# A helical minibinder against endoribonuclease YbeY

The target was endoribonuclease YbeY from Fastidiosibacteraceae, and the starting design was a 66-residue helical minibinder.

Target sequence: MLEIDINNPNALYLPAEDKLNTWAEHTLKFLNKAQAIISIEVVNADEMQHYNNNYRAKDKPTNILSFPFEAPPGLPKDNETEHFLGDLIICPEVLQKEAKEQHKLLDAHWCHILIHGILHLVGYDHIDEEDALEMESIEIALLAELGIDNPYVEK

Starting design: RERREVIREVSRLYREMKKRFDEEEVDEIFREALAVYDYRVKRGDKDADDKLLRQLRAAKAALAAR

Here is the predicted structure of the unmutated complex.
Amino acid sequence: MLEIDINNPNALYLPAEDKLNTWAEHTLKFLNKAQAIISIEVVNADEMQHYNNNYRAKDKPTNILSFPFEAPPGLPKDNETEHFLGDLIICPEVLQKEAKEQHKLLDAHWCHILIHGILHLVGYDHIDEEDALEMESIEIALLAELGIDNPYVEK
Amino acid sequence: RERREVIREVSRLYREMKKRFDEEEVDEIFREALAVYDYRVKRGDKDADDKLLRQLRAAKAALAAR
């Protein structure tokens, strides 16, 4: 069972919740996760710039930040602490700009970025070329099953 | 959901403190605070969440002041 906690205090654009659930459930099924809890915070560009600067020392907004859950020592084990994957911080303004510049449908770009974020929460990365190719191949396959074209093909 | 909000904030504090301070010292702070928290929750202490967050924030402030 997937649970998505969405905090969108400024009512910024996001796809319909049933789409977000479908895309996340599809990703989690691939990852063989029977239960998962994901927190999504939807932020404007100024808020994202602060997060990105504080966490990655880059003083500019980005599309998504993924913070995998790290259980501190002594945290009681229960359903929530065992299945919480972490936090996604998403900036719709950046996603909209990227979709326009890359000639992508906005919701297709959102789907890709959400899948990308979830993969990071479970430990995938793209620091070196081999890891990047593995992560990208998973994203491409999951998107294809959802009817979305390969986002890594240049236009 | 109130409990998820507490778990989220604890995780955020842990990540931030590990980045800024000695990891073993941070781990011990969290281990001690969470052991007390678990005891309070099991006793039905309605303020356990707030006490945990106050304790962790105070520990962060104390480390920053050194």

The binder's first helix lay across the target's strands and an adjoining proline-rich loop. Binder R3, R4 and R8 formed salt bridges with acidic target residues, while I7 and S11 rested against target F69. Further along, binder Y14 met target E70, P72 and P73, R15 reached F67 and the P68 backbone, and K18 paired with E70. From the second helix, binder D27, F30, R31, L34 and D38 lined the target loop from P72 to P76.

Each mutant was made from the best design so far, called the baseline, and compared with it. All structures, and all gains, losses and ties in binding, were computational estimates rather than measurements.

## R15N and R31K

The R15N/R31K form of the binder was predicted to grip the target less tightly. Binder R15 had touched target F67 and hydrogen-bonded to the P68 backbone, while R31 lay against P73. Asparagine may have been too short to replace the first arginine, but the mutant could not be placed reliably, and neither mutation could be singled out.

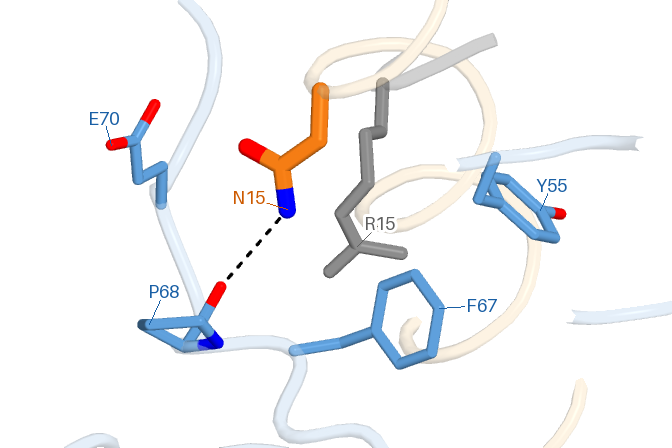
Binder R15N near target Y55, F67, P68 and E70, with the old side chain in gray, the new one in orange and target residues in blue. Here and below, any dashes link polar atoms that lie close in one sampled model; some don't hold up in repeat predictions, and the text doesn't count them.

## F30R and L34S

F30R with L34S was likely a major setback. Binder F30 and L34 had both covered target P72, with L34 extending to G74 and L75. No dependable pose emerged, plausibly because a charged and a small polar side chain made poor partners for this nonpolar loop.

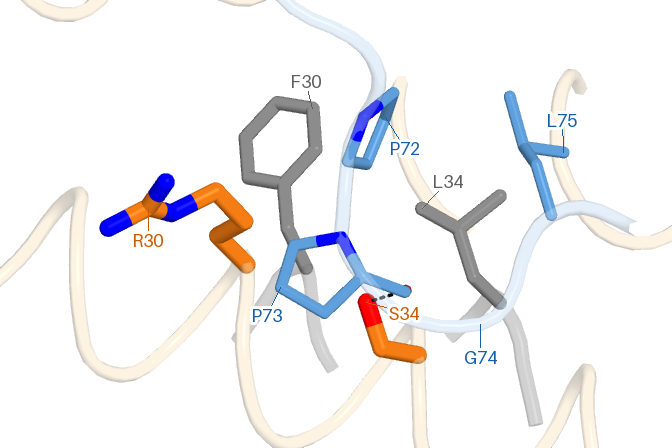
Binder F30R and L34S beside target P72, P73, G74 and L75.

## L34V and Y37L

Scoring L34V with Y37L suggested poorer binding. The shorter valine still touched target G74 and L75 but no longer reached P72, which may explain the loss. Binder position 37 made no lasting contact with either side chain. Elsewhere, binder R15 lost its hydrogen bond to target P68, and D38 left P76.

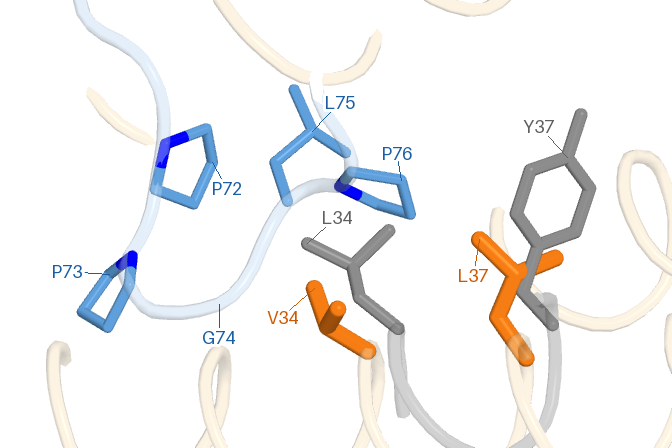
Binder L34V and Y37L with the target loop from P72 to P76.

## V10I

According to the prediction, V10I made the binder about equally good at holding the target. Valine and isoleucine both rested against target P72, so the extra carbon found no new partner. The starting design remained the baseline.

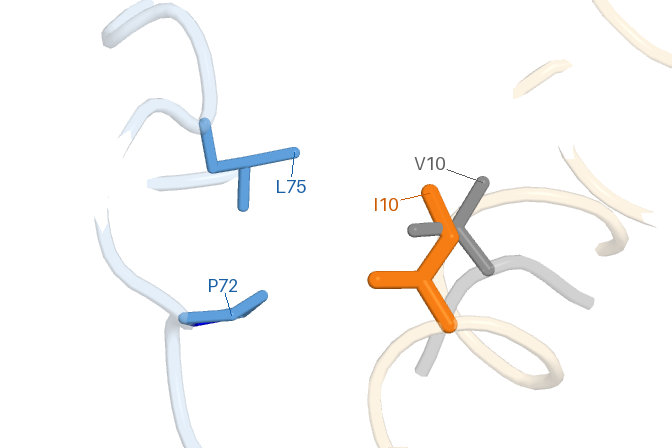
Binder V10I near target P72 and L75.

## I7L and R31E

With I7L and R31E applied, predicted binding went up. Binder I7 had touched target F69 and T81; leucine kept both and added L75, E80 and F84. Its branch lies farther from the backbone, which may have let it fill this largely hydrophobic site better. Binder E31 stayed against target P73 and gained a backbone-to-backbone hydrogen bond with it.

Nearby, binder R12 gained target F67, R15 shifted from F67 toward E70 and lost its P68 hydrogen bond, and R8 lost its salt bridge to D87. The two mutations could not be credited separately, and both entered the baseline.

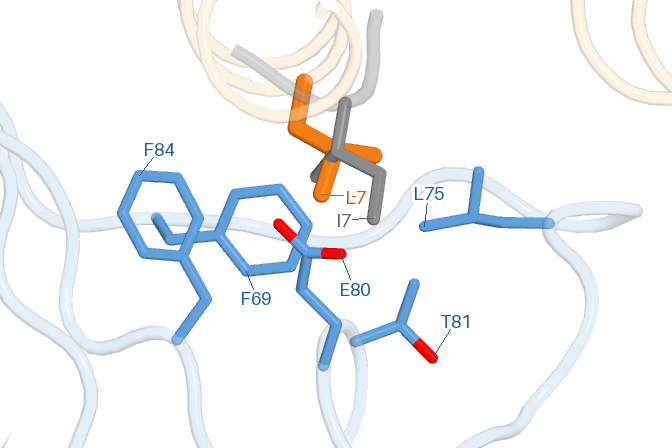
Binder I7L among target F69, L75, E80, T81 and F84.

## R15F and L34W

Given R15F and L34W, the model expected sharply diminished binding. Binder R15 by now formed a salt bridge with target E70, which phenylalanine cannot do. Tryptophan may also have been too bulky for the place L34 occupied against target P72, G74 and L75. Both explanations remained conjecture, since the mutant's placement was uncertain.

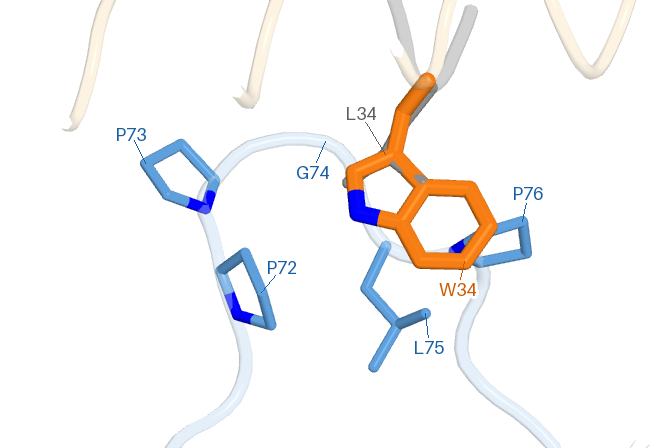
Binder L34W beside the target loop from P72 to P76.

## R3Y

The R3Y form was predicted to grip the target more tightly. Binder R3 had formed salt bridges with target D78 and E80. Tyrosine lay against both and hydrogen-bonded to D78, although binder R4 lost some contact with target D5. A rigid ring with a polar tip apparently suited this acidic patch better than a flexible positive charge. R3Y was carried forward.

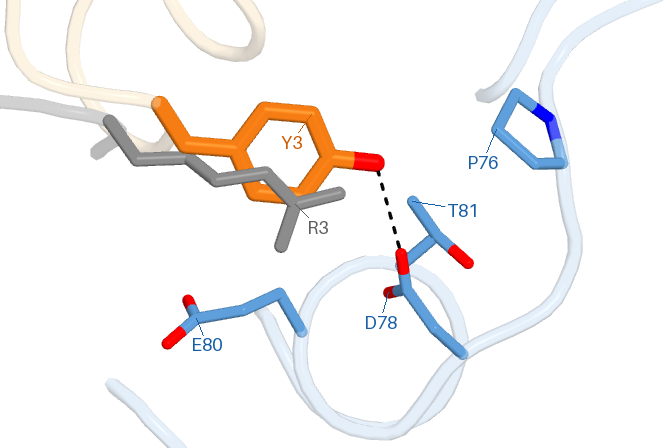
Binder R3Y with target P76, D78, E80 and T81.

## E2S and D38A

E2S with D38A was likely an improvement. Neither binder position touched the target consistently in the baseline or the mutant, so contacts did not explain the result. Removing negative charge near an acidic surface may have helped. Both mutations joined the baseline.

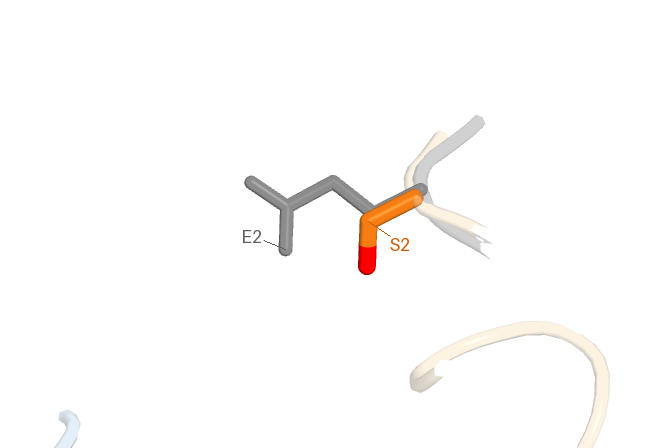
Binder E2S, with no target residue close enough to be drawn.

## Y3F

Scoring Y3F suggested poorer binding. Without the hydroxyl, the ring lost target D78 and lay against E80 and T81 instead. Binder R4 also exchanged target F84 for D5, and S11 lost a hydrogen bond to the P68 backbone. Because only the hydroxyl had been removed, its bond to D78 seemed an important part of tyrosine's advantage.

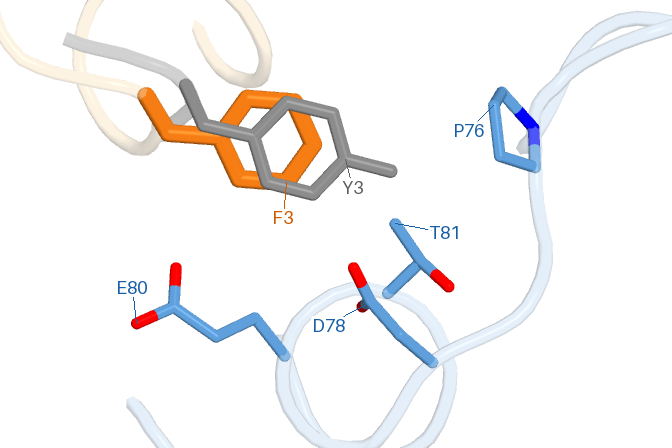
Binder Y3F with target P76, D78, E80 and T81.

## S11I and L34N

According to the prediction, S11I with L34N made the binder worse at holding the target. Binder S11 had hydrogen-bonded to the target backbone at P68 and E70; isoleucine offered only nonpolar contact, with F69 and F84. Binder N34 gained a hydrogen bond to the target P73 backbone but lost P72. Binder R4 also lost target D5, I37 and F84. New contacts from binder R8 and R15 evidently did not compensate.

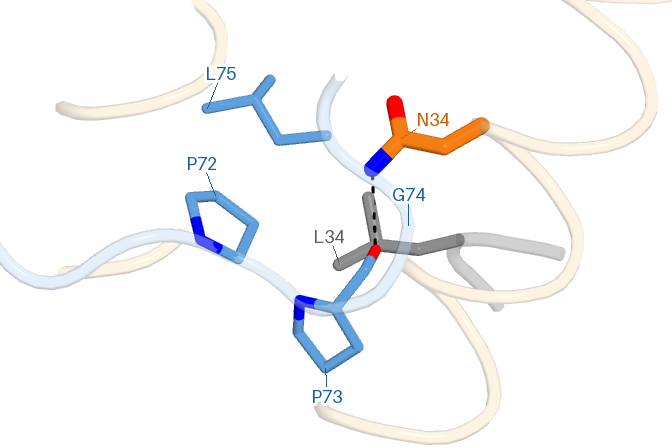
Binder L34N beside target P72, P73, G74 and L75.

## L7R

With L7R applied, predicted binding fell steeply. Arginine touched target F69 and F84 and formed a salt bridge with E80, but gave up leucine's contacts with L75 and T81. Binder Y3 also lost its hold on target D78 and E80. A long, charged side chain seemed to fit this site poorly and to disturb its neighbor.

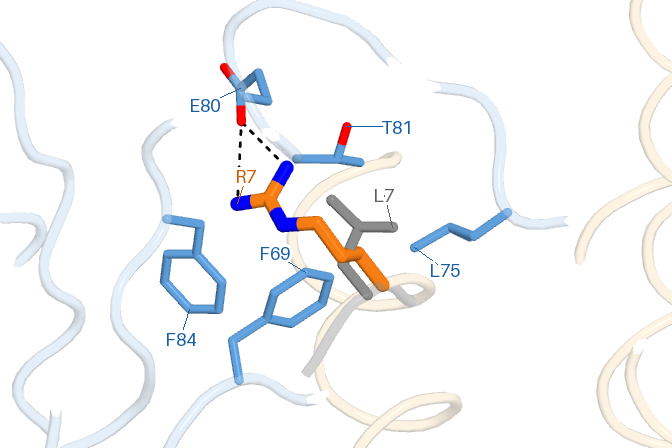
Binder L7R among target F69, L75, E80, T81 and F84.

## L7F and K18R

Given L7F and K18R, the model expected greatly diminished binding. Phenylalanine kept target L75 and T81 and reached P76, but lost E80 and F84. Binder R18 did not maintain lysine's salt bridge to target E70, and S11 lost its bond to P68. Shape and reach may have mattered even with hydrophobicity and charge preserved, though either mutation could have been responsible.

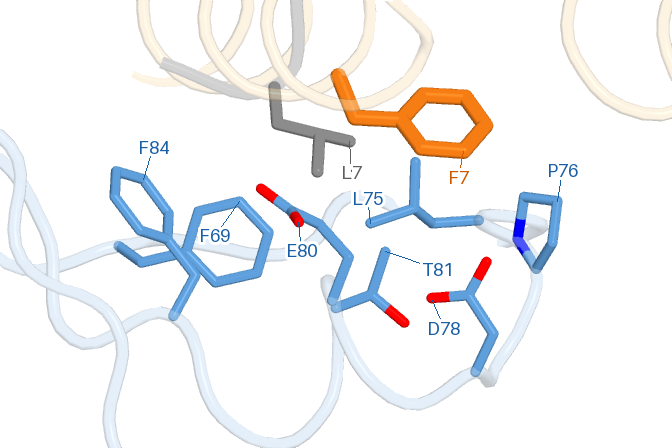
Binder L7F amid target F69, L75, P76, E80, T81 and F84.

## S11F and R15E

The S11F/R15E form was predicted to grip the target far less tightly, and its position could not be established. Phenylalanine probably crowded the spot where binder S11 had bonded to the target backbone. Glutamate replaced the R15 salt bridge to target E70 with a like charge, inviting repulsion.

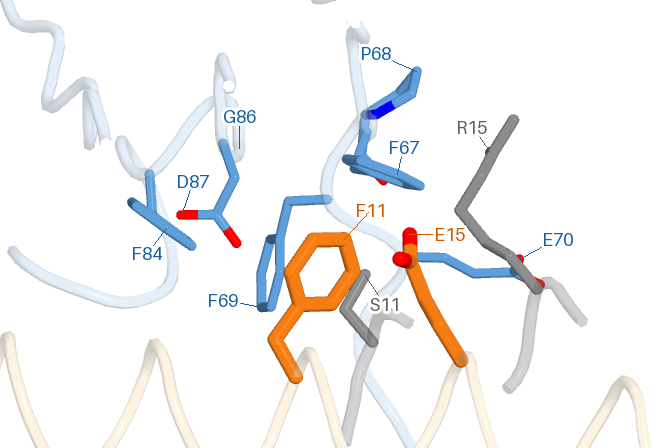
Binder S11F and R15E near target F67, P68, F69 and E70.

## Y14W and L34K

Y14W with L34K was likely a severe setback. Binder Y14 had lain along target E70 through P73, and L34 against P72, G74 and L75. A larger ring and a new charge may have spoiled this fit from both sides, but no trustworthy pose was available to show it.

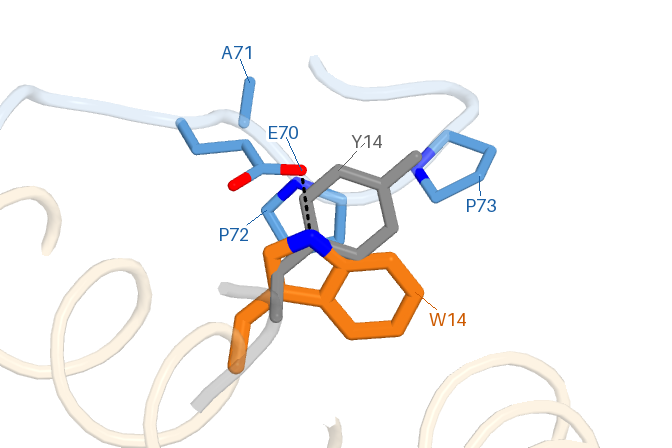
Binder Y14W against target E70, A71, P72 and P73.

## R12K

Scoring R12K suggested poorer binding. Binder R12 had rested against target Y55 and F67 while pairing with D87; lysine only grazed Y55. Binder R8 took over the D87 salt bridge, while L7 lost target F84 and S11 lost its P68 bond. Charge alone seemed insufficient, perhaps because arginine's flat guanidinium group can engage aromatic rings and a carboxylate together.

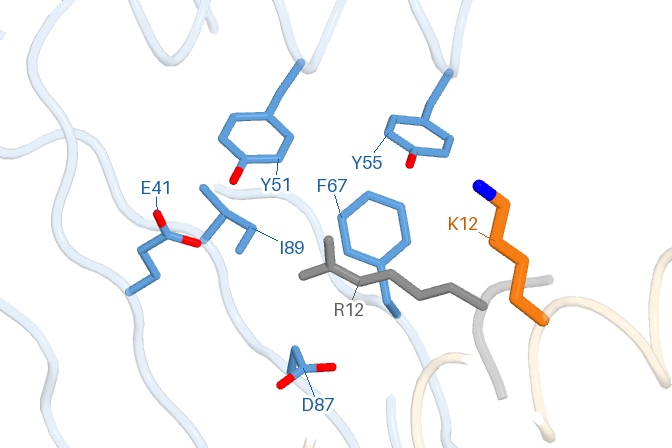
Binder R12K near target Y55, F67 and D87.

## Y3L and Y14K

According to the prediction, Y3L with Y14K made the binder much worse at holding the target. Leucine could not reproduce the hydrogen bond from binder Y3 to target D78, and lysine lacked the ring that Y14 had laid against target P72 and P73. With the pose unresolved, their shares in the loss were unknown.

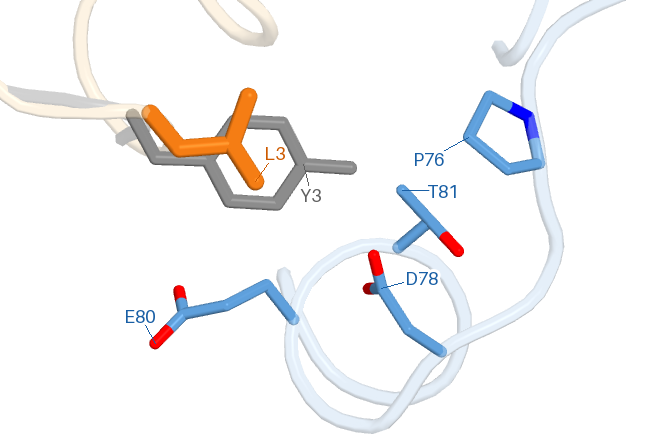
Binder Y3L laid onto the earlier design's pose, with target P76, D78, E80 and T81.

## Y3M and R15K

With Y3M and R15K applied, predicted binding dropped markedly. Binder M3 made no stable contact where tyrosine had held target D78 and E80. Binder K15 touched target E70 and hydrogen-bonded to the P68 backbone, but lacked arginine's salt bridge. Contacts also shifted at binder R4, L7, R8 and S11. Losing anchors at separate points along the helix plausibly loosened it.

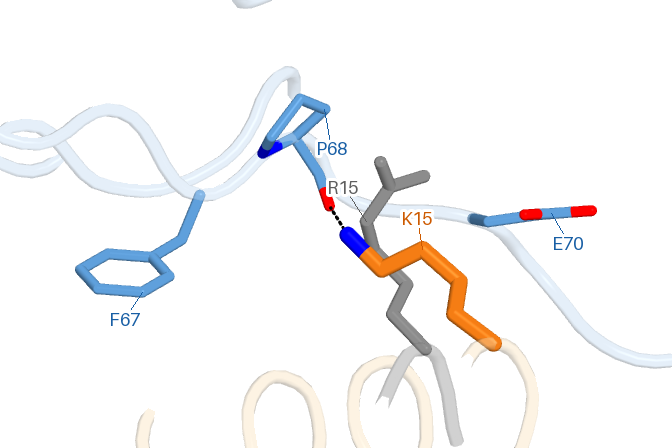
Binder R15K near target F67, P68 and E70.

## The final design

The best design carried E2S, R3Y, I7L, R31E and D38A. Its predicted binding was far better than that of the starting design, and its interface was modelled with confidence.

Final sequence: RSYREVLREVSRLYREMKKRFDEEEVDEIFEEALAVYAYRVKRGDKDADDKLLRQLRAAKAALAAR

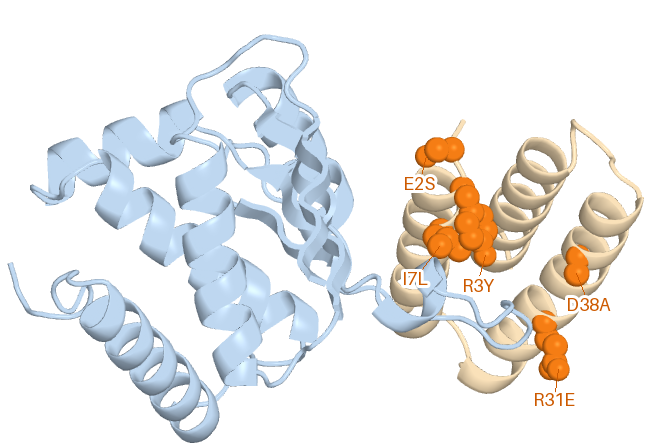
The whole final complex, with the target in pale blue, the binder in pale orange and side chains that differ from the start as orange spheres.

## What the target wants from a binder

On the binder's first helix, the predictions favored tyrosine at position 3 to bond with target D78, and leucine at 7 to fit among target L75, T81 and F84. They favored arginine at 12, bridging target Y55, F67 and D87. The best design also kept a small serine at 11 for the target backbone, R15 and K18 for target E70, and R4 for target E3, D5 and E80, although R4 was never varied.

Around the target's proline-rich loop, the predictions favored keeping binder Y14, F30 and L34 as aromatic and aliphatic partners, with either valine or isoleucine at 10. This evidence was less direct, because positions 14, 30 and 34 changed only in double mutants, as did 11, 15 and 18.

The clearest things to avoid were arginine at binder position 7, loss of the hydroxyl at 3 and lysine at 12. The double mutants further argued against bulk at 11, loss of arginine at 15, and shorter, larger or polar replacements at 34.